Researcher: The target is a nucleotidyltransferase family protein from Sphaerotilaceae, and its site spans loops, strands and helices. The starting design is a 71-residue minibinder.

Target: MSPEPLTPENLRPGLVETAEEVRQLLRQGLLLAASQGGRDLCWLDTDFAAWPLSDPELLDALHRWALPHRRLRLLAALDYEAVRRVHPRFVQWRQVHDHVVQARAFEPADLGDRSTPVPQGLVLAPGLLTLKLWTPARASLALRDAREEAMAREWFDAIEQRSADSFASSTLGL

Starting binder: SKKILTKEEMREKIDKAKERIAEKAGMDVEEFRKKLKKFSLNTAAYILLRLLIAYGIPFTKDDEELLENIN

A model of the two together, with the target as the first chain:
């Protein structure tokens, strides 16, 4: 029996182990977080260029989510240049909603001990979901899981404390 | 079966991927190399594989071997 297409409403906790499943899980997890998430969203990856940030459905959900007092915290290890090249509509969204977005850059060592496995990416919507990206072909989802959320929040906050401002809303110094 | 790569083999495949990404994205390959130099091999491979996907560059056998060797 073939499963139905993945939607935000039919997401299930667990591990996926193919690149296509990771792409679909990331897309639908982001849609769920943007449509049902609360005050805070936390995103981490080494580079967000591979995220579906040009998807019109996601951009529309982010537009509706970006109410006053909402906060999207971004942590990336690279300078967002690939994001600017690949996702111009997301860059435009970020400019329009500058008051909502805190974008920072972290140093590679801050991901943790090189001998200890850590995720390479994270979508955290407190009270709703924790999505960890392990490899381009491996990701895990937890839904309404306080333990997974607490661990991910502590890890994200530790990296953020040592990070620097990045992804300026202005362009080219003008 | 999964091939086990040495560190040197991973570096060579990473370097090939850097060149392909830099060409597609129109970026300076040496500046790109410098940005990635501070990452572990595992994290550099993760970044490169994600960027190949982002730029729509098909995986080669070298890229598939990298994917099998990161965790």
């Amino acid at each position: 029996m073939s499963p139905e297409p993945l939607t935000p409403e039919n997401l299930r906790p667990g591990l996926v182990e193919t690149a296509e499943e990771v792409r679909q899980l990331l897309r639908q997890g982001l849609l769920l977080a943007a449509s049902q998430g609360g005050r805070d969203l936390c995103w981490l990856d080494t580079d967000f260029a591979a995220w579906p940030l040009s998807d019109p459905e996601l951009l529309d959900a982010l537009h509706r989510w970006a109410l006053p007092h909402r906060r999207l915290r971004l942590l990336a290890a690279l300078d967002y240049e690939a994001v600017r090249r690949v996702h111009p509509r997301f860059v435009q969204w970020r400019q329009v909603h500058d008051h909502v977005v805190q974008a920072r850059a972290f140093e590679p060592a801050d991901l943790g001990d090189r001998s200890t496995p850590v995720p390479q990416g994270l979508v955290l919507a407190p009270g709703l979901l924790t999505l960890k990206l392990w490899t381009p072909a491996r990701a895990s989802l937890a839904l309404r899981d306080a333990r997974e959320e607490a661990m991910a929040r502590e890890w994200f906050d530790a990296i953020e404390q040592r990070s620097a401002d990045s992804f300026a809303s202005s362009t080219l110094g003008l | 079966s999964k091939k086990i790569l040495t560190k040197e083999e991973m570096r060579e495949k990473i370097d090939k991927a850097k060149e392909r990404i830099a060409e597609k994205a129109g970026m300076d390959v040496e500046e790109f190399r410098k940005k990635l130099k501070k990452f572990s091999l595992n994290t550099a491979a993760y970044i490169l594989l994600r960027l190949l996907i982002a730029y729509g560059i098909p995986f080669t056998k070298d890229d598939e071997e990298l994917l099998e060797n990161i965790n």

Modeller: The binder's third helix lies against the target loops carrying D45 and P136, with neighbouring segments reaching the surrounding surface. Every structure and outcome here is computed, and none is confirmed by experiment.

Researcher: Round 1 changes A to R at position 25 and N to Q at 42. Binder A25 makes a backbone hydrogen bond to target R85, and binder N42 grazes target Q120. Is predicted binding stronger or weaker?

Modeller: Much weaker. No reliable bound arrangement emerges. Repulsion from target R85 is conceivable, but either mutation could be responsible.

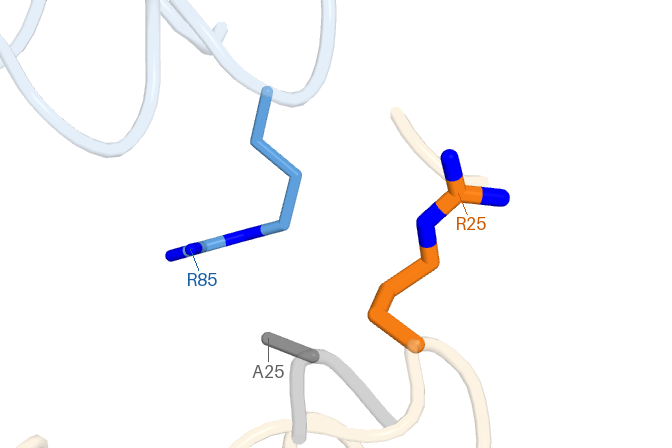
A to R at position 25 beside target R85, with the old side chain gray, the new orange and the target blue. The close-ups each come from a single predicted structure, whose polar contacts are dashed; the description keeps to bonds found in a majority of the models.

Researcher: Round 2 changes K to F at position 35 and N to Q at 71. Binder K35 forms a salt bridge with target D79, and binder N71 brushes target W134, T135 and R138. Any predicted binding penalty?

Modeller: Yes, a large one, and the binder's placement becomes uncertain. Phenylalanine cannot form that salt bridge, which may contribute.

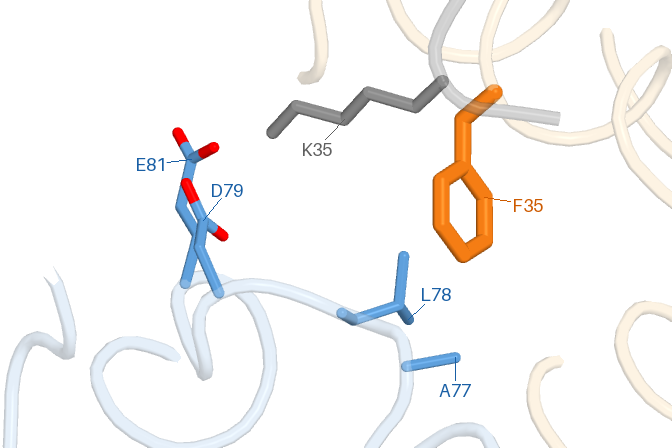
K to F at position 35, near target L78, D79 and E81.

Researcher: Round 3 changes Y to N at position 46, R to Q at 50 and I to L at 70. The tyrosine hydrogen-bonds to target D45, the arginine pairs with its charge, and the isoleucine rests against target T135. What is the expected outcome?

Modeller: Binding is likely much impaired, with no dependable contacts to read. Changing both partners of target D45 may matter, though no mutation is isolated.

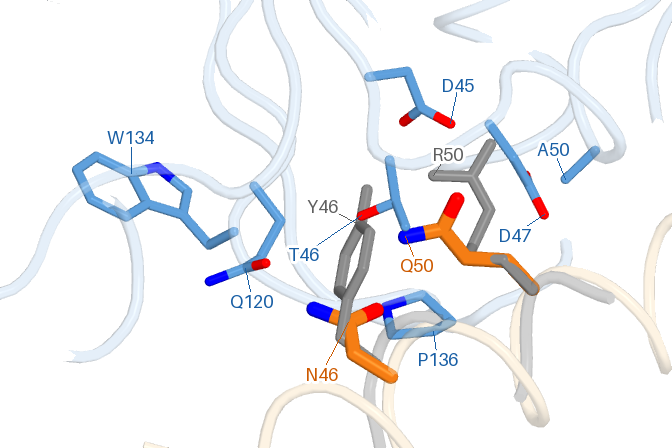
Y to N at position 46 and R to Q at 50, near target D45 and P136.

Researcher: Round 4 changes K to T at position 38. This loop lysine forms a salt bridge with target E107 and leans against target P108. Good or bad for modelled binding?

Modeller: Bad. Threonine loses the bridge and only skims target P108, probably because it is short and uncharged.

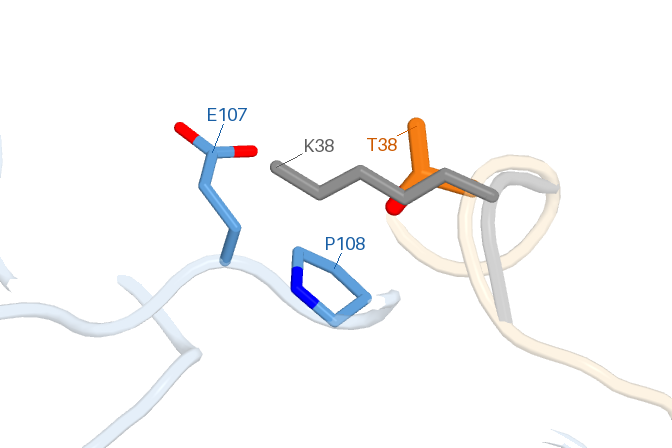
K to T at position 38, near target E107 and P108.

Researcher: Round 5 changes Y to M at position 46 and A to M at 54. Besides its hydrogen bond, the tyrosine contacts target Q120, T135 and P136; the alanine meets target A49 and A50. Which way does predicted binding move?

Modeller: Sharply downward, leaving the complex poorly defined. Losing the ring and hydroxyl could hurt, as could crowding at binder position 54.

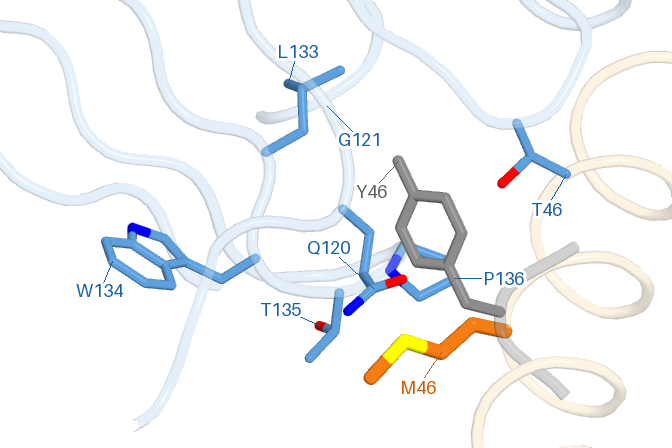
Y to M at position 46, near target Q120, T135 and P136.

Researcher: Round 6 changes K to V at position 38 and L to I at 67. The lysine engages target E107 and P108, and the fourth-helix leucine covers target P136 and A137. Stronger or weaker?

Modeller: Far weaker, by prediction. Valine still meets target P108 but forms no salt bridge, and isoleucine scarcely reaches target A137. Both losses plausibly contribute.

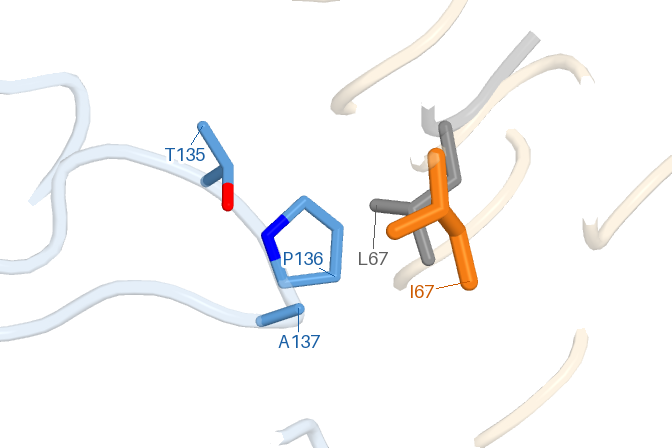
L to I at position 67, near target P136 and A137.

Researcher: Round 7 changes N to A at position 42, Y to I at 46 and L to R at 67. The asparagine brushes target Q120, while the tyrosine and leucine both contact target P136. Any penalty?

Modeller: Yes, a heavy predicted penalty, with no trustworthy placement. Disrupting the nonpolar cover around that proline is one possible cause.

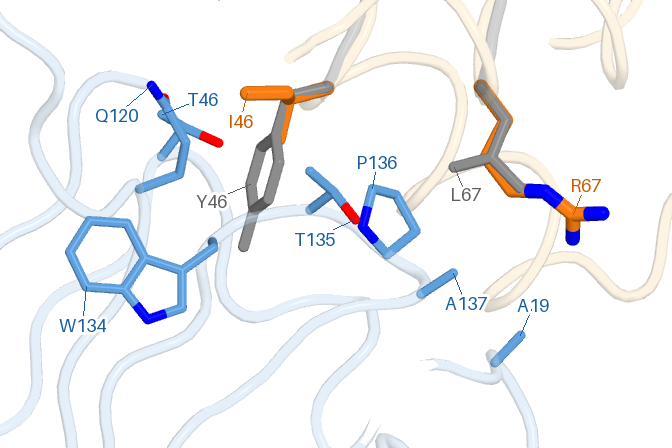
Y to I at position 46 and L to R at 67, overlaid on the earlier pose near target Q120 and P136.

Researcher: Round 8 changes R to N at position 50. This third-helix arginine forms a salt bridge with target D45 and touches target A50 and P136. What is expected relative to the best design so far?

Modeller: Binding is likely improved, and the mutation carries forward. Asparagine keeps only the contact with target A50. Binder Y46 gains contact with target T46, binder Y55 with target R85, and binder I53 replaces A54 against target A50. A smaller side chain may let the helix settle more snugly, outweighing the lost bridge.

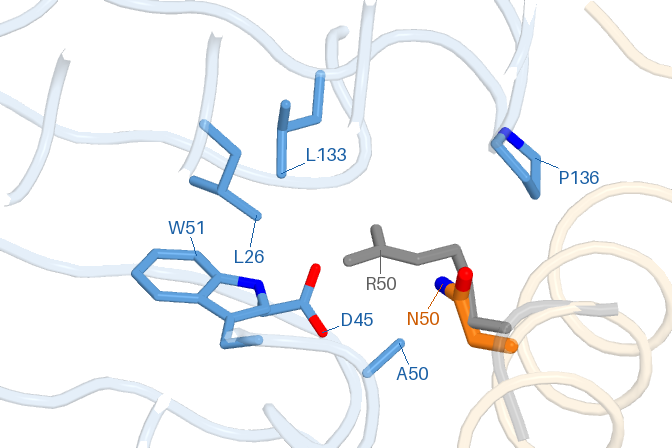
R to N at position 50, near target D45, A50 and P136.

Researcher: Round 9 changes K to M at position 35, A to V at 54 and L to A at 67. The old residues contact target D79, A49 and the P136 loop, respectively. Good or bad?

Modeller: Very bad for predicted binding, and no clear pose remains. Lost charge, added bulk and reduced nonpolar contact are all possible causes.

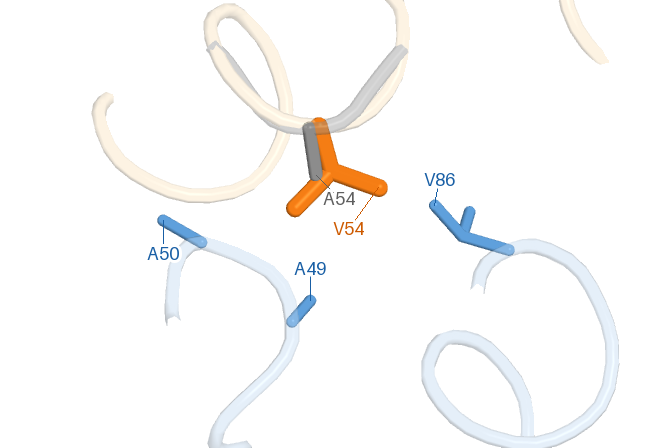
A to V at position 54, overlaid on the earlier pose near target A49, A50 and V86.

Researcher: Round 10 changes E to K at position 19 and A to R at 25. The glutamate has no lasting target contact; the alanine has its backbone hydrogen bond to target R85. Which direction does binding take?

Modeller: No clear change is predicted, so neither is kept. The new arginine sits near the like charge of target R85, and binder I53 leaves target A50. Arginine thus seems tolerable in this context, despite round 1.

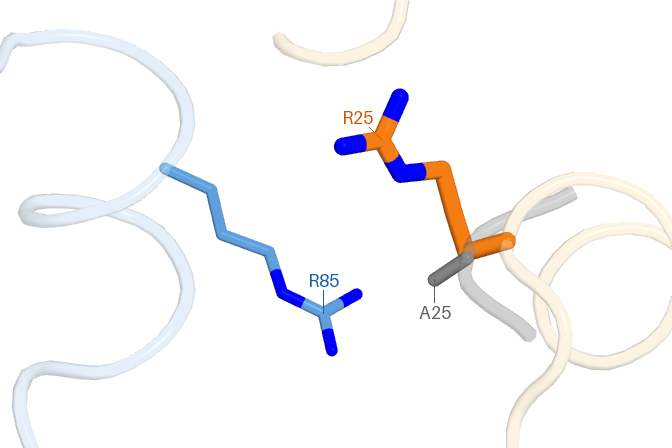
A to R at position 25, beside target R85.

Researcher: Round 11 changes M to Y at position 10, N to W at 50 and A to Y at 54. The methionine grazes target R114; the others touch target A50 and A49, respectively. Stronger or weaker?

Modeller: Much weaker in the prediction, with no settled arrangement. The large rings at binder positions 50 and 54 may crowd the target loop.

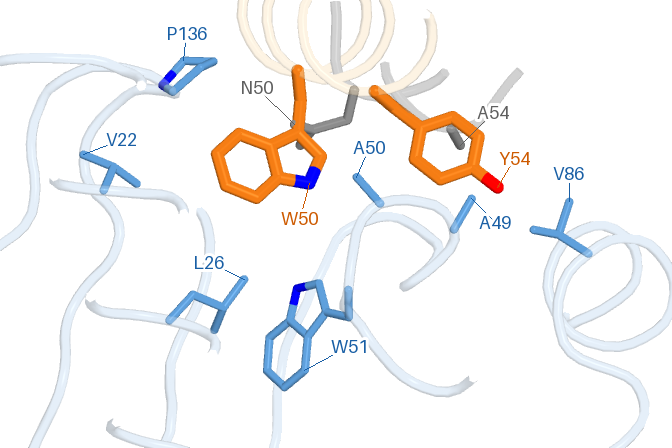
N to W at position 50 and A to Y at 54, near target A49, A50 and W51.

Researcher: Round 12 changes K to A at position 24, A to R at 25 and S to N at 40. The lysine brushes target R85, the alanine hydrogen-bonds to it, and the serine has no regular partner. Any penalty?

Modeller: None; it is a predicted bonus, and all three carry forward. Binder A24 has no steady contact, binder R25 lies near target R85, and binder N40 skims target R114. Binder K38 gains a hydrogen bond to the backbone of target A77, which may help, though no single mutation can be credited.

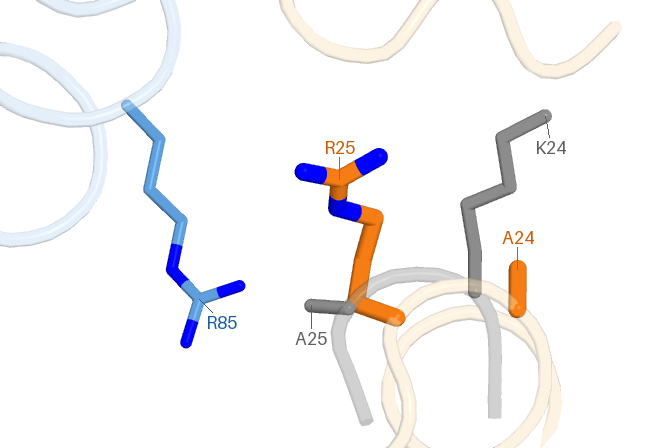
K to A at position 24 and A to R at 25, beside target R85.

Researcher: Round 13 changes F to Y at position 39 and L to D at 51. The loop phenylalanine nestles against target A77, L78 and P108; the leucine lightly touches target D47, A49 and A82. What is the expected outcome?

Modeller: Binding is likely severely impaired. Tyrosine keeps the ring's contacts, but aspartate approaches target D47, and binder K38 loses its hold on target A77 and P108. Repulsion between the acids is plausible, though the tyrosine cannot be cleared.

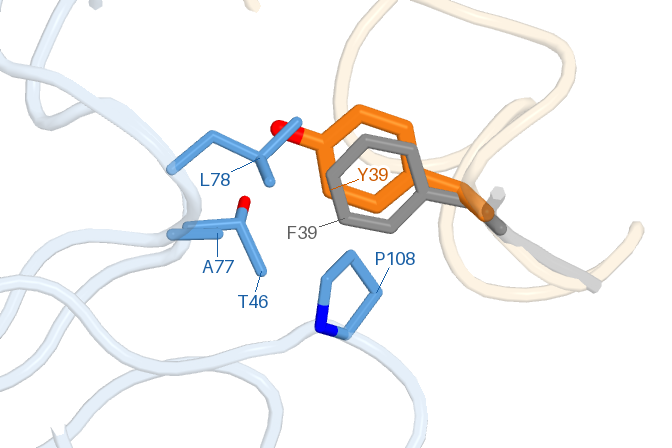
F to Y at position 39, near target A77, L78 and P108.

Researcher: Round 14 changes F to R at position 39 and L to Y at 67. The phenylalanine occupies that same patch, and the leucine meets target P136 and A137. Good or bad?

Modeller: Very bad for computed binding, with the binder's position unresolved. Arginine may suit the nonpolar patch poorly, and tyrosine may not fit the leucine's space.

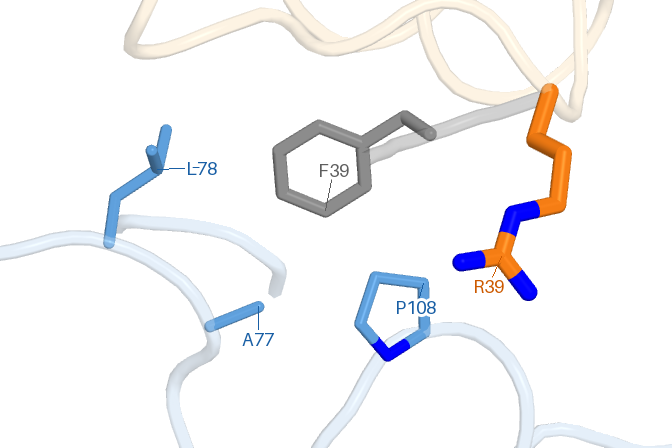
F to R at position 39, overlaid on the earlier pose near target A77, L78 and P108.

Researcher: Round 15 changes Y to E at position 55 and I to F at 70. The old residues rest against target V86 and T135, respectively. Which way does binding go?

Modeller: Steeply downward, by prediction. Glutamate forms a salt bridge with target R85 and phenylalanine touches target T135 and P136. These gains apparently cannot offset losses that include the target V86 contact and the bridge from binder K35 to target D79.

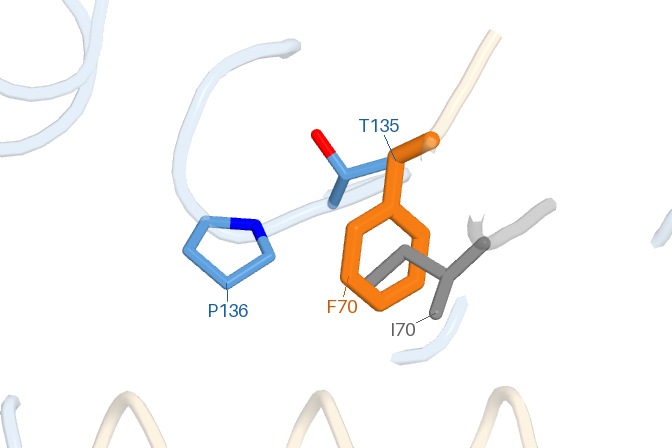
I to F at position 70, near target T135 and P136.

Researcher: Round 16 changes E to L at position 65, a fourth-helix residue without consistent target contact. Stronger or weaker?

Modeller: Neither; predicted binding is about on par with the best design so far, which stays. Binder K35 gains contact with target L78, but the leucine remains unengaged, probably explaining the indifference.

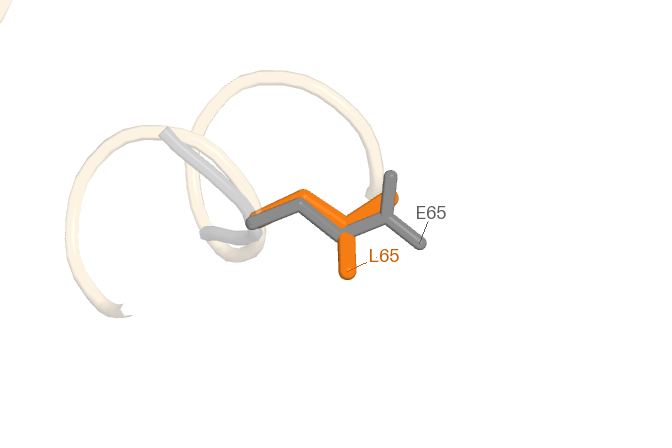
E to L at position 65, with no target residue close enough to draw.

Researcher: Round 17 changes M to E at position 27, in a loop, and L to F at 52, in the third helix. Neither old residue steadily touches the target. Any penalty?

Modeller: None; modelled binding benefits, and both are kept. Neither new residue engages the target. However, binder A24 gains a backbone hydrogen bond to target R85, binder R25 trades its proximity to that arginine for a salt bridge with target D79, and binder Y46 settles against target D45. Binder I47 loses target L78. The benefit looks indirect, and the contacts do not reveal which mutation causes it.

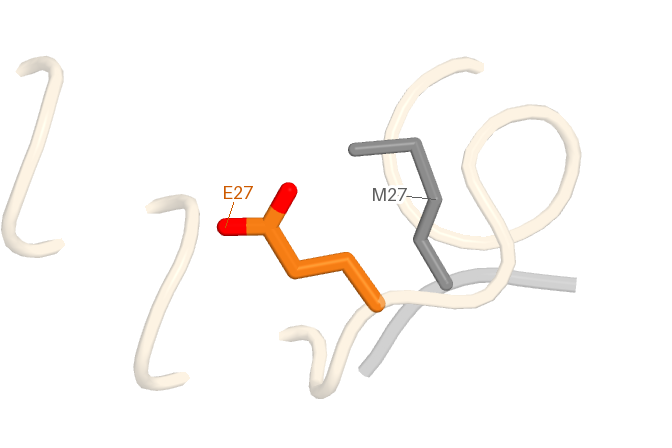
M to E at position 27, with no target residue close enough to draw.

Researcher: Round 18 changes K to G at position 38. The lysine now hydrogen-bonds to the backbone of target A77 and lies against target P108. What is the expected outcome?

Modeller: Binding is likely greatly impaired. Glycine hardly reaches target P108, binder F39 loses target L78, and binder Y46 no longer presses against target D45. As with threonine and valine, lost reach may matter, and glycine could also loosen the loop.

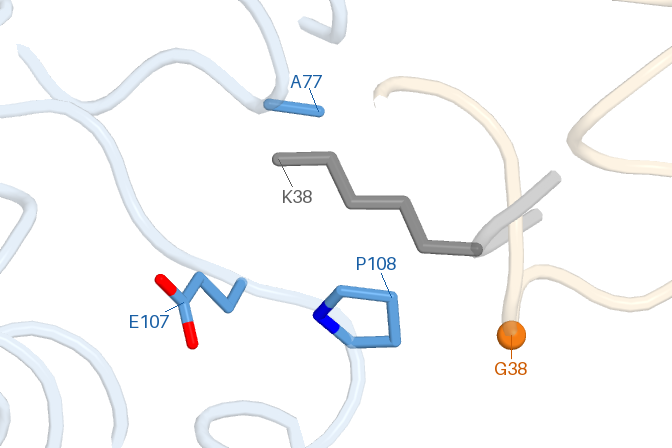
K to G at position 38, near target A77, E107 and P108.

Researcher: Which design is best overall?

Modeller: The one from round 17, predicted to bind far better than the start. It carries A24, R25, E27, N40, N50 and F52.

Final binder: SKKILTKEEMREKIDKAKERIAEARGEDVEEFRKKLKKFNLNTAAYILLNLFIAYGIPFTKDDEELLENIN

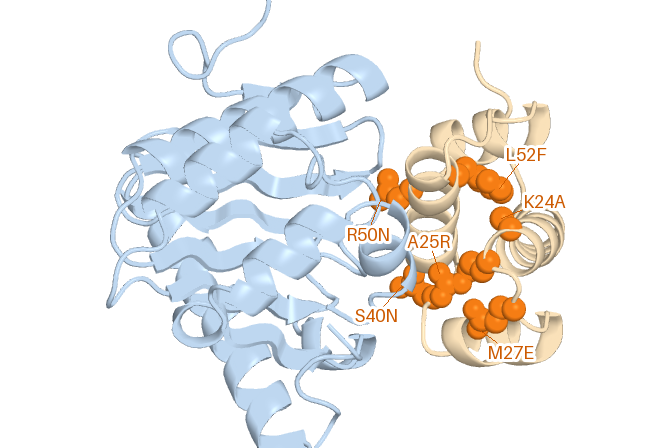
The final complex, with the target pale blue, the binder pale orange and side chains that differ from the start as orange spheres.

Researcher: What does this target want from a binder?

Modeller: The predictions favor lysine at binder position 38, reaching target A77 and P108, and compact, neutral asparagine over arginine at 50. Single mutations support both.

The rest is inferred from contacts and combined mutations. The favored binder places aromatic F39 on the nonpolar patch around target L78, and Y46 where its ring meets target P136 and it can hydrogen-bond to target D45. Binder T43 hydrogen-bonds to target Q120, while positive R25 and K35 on the binder pair with target D79. It keeps small A54 against target A49, aromatic Y55 against target V86, and aliphatic L67 and I70 along target T135 to A137.

The predictions argue against shortening binder K38 and, less certainly, against bulk at binder positions 50 and 54, an acid beside target D47, or charges replacing nonpolar contacts.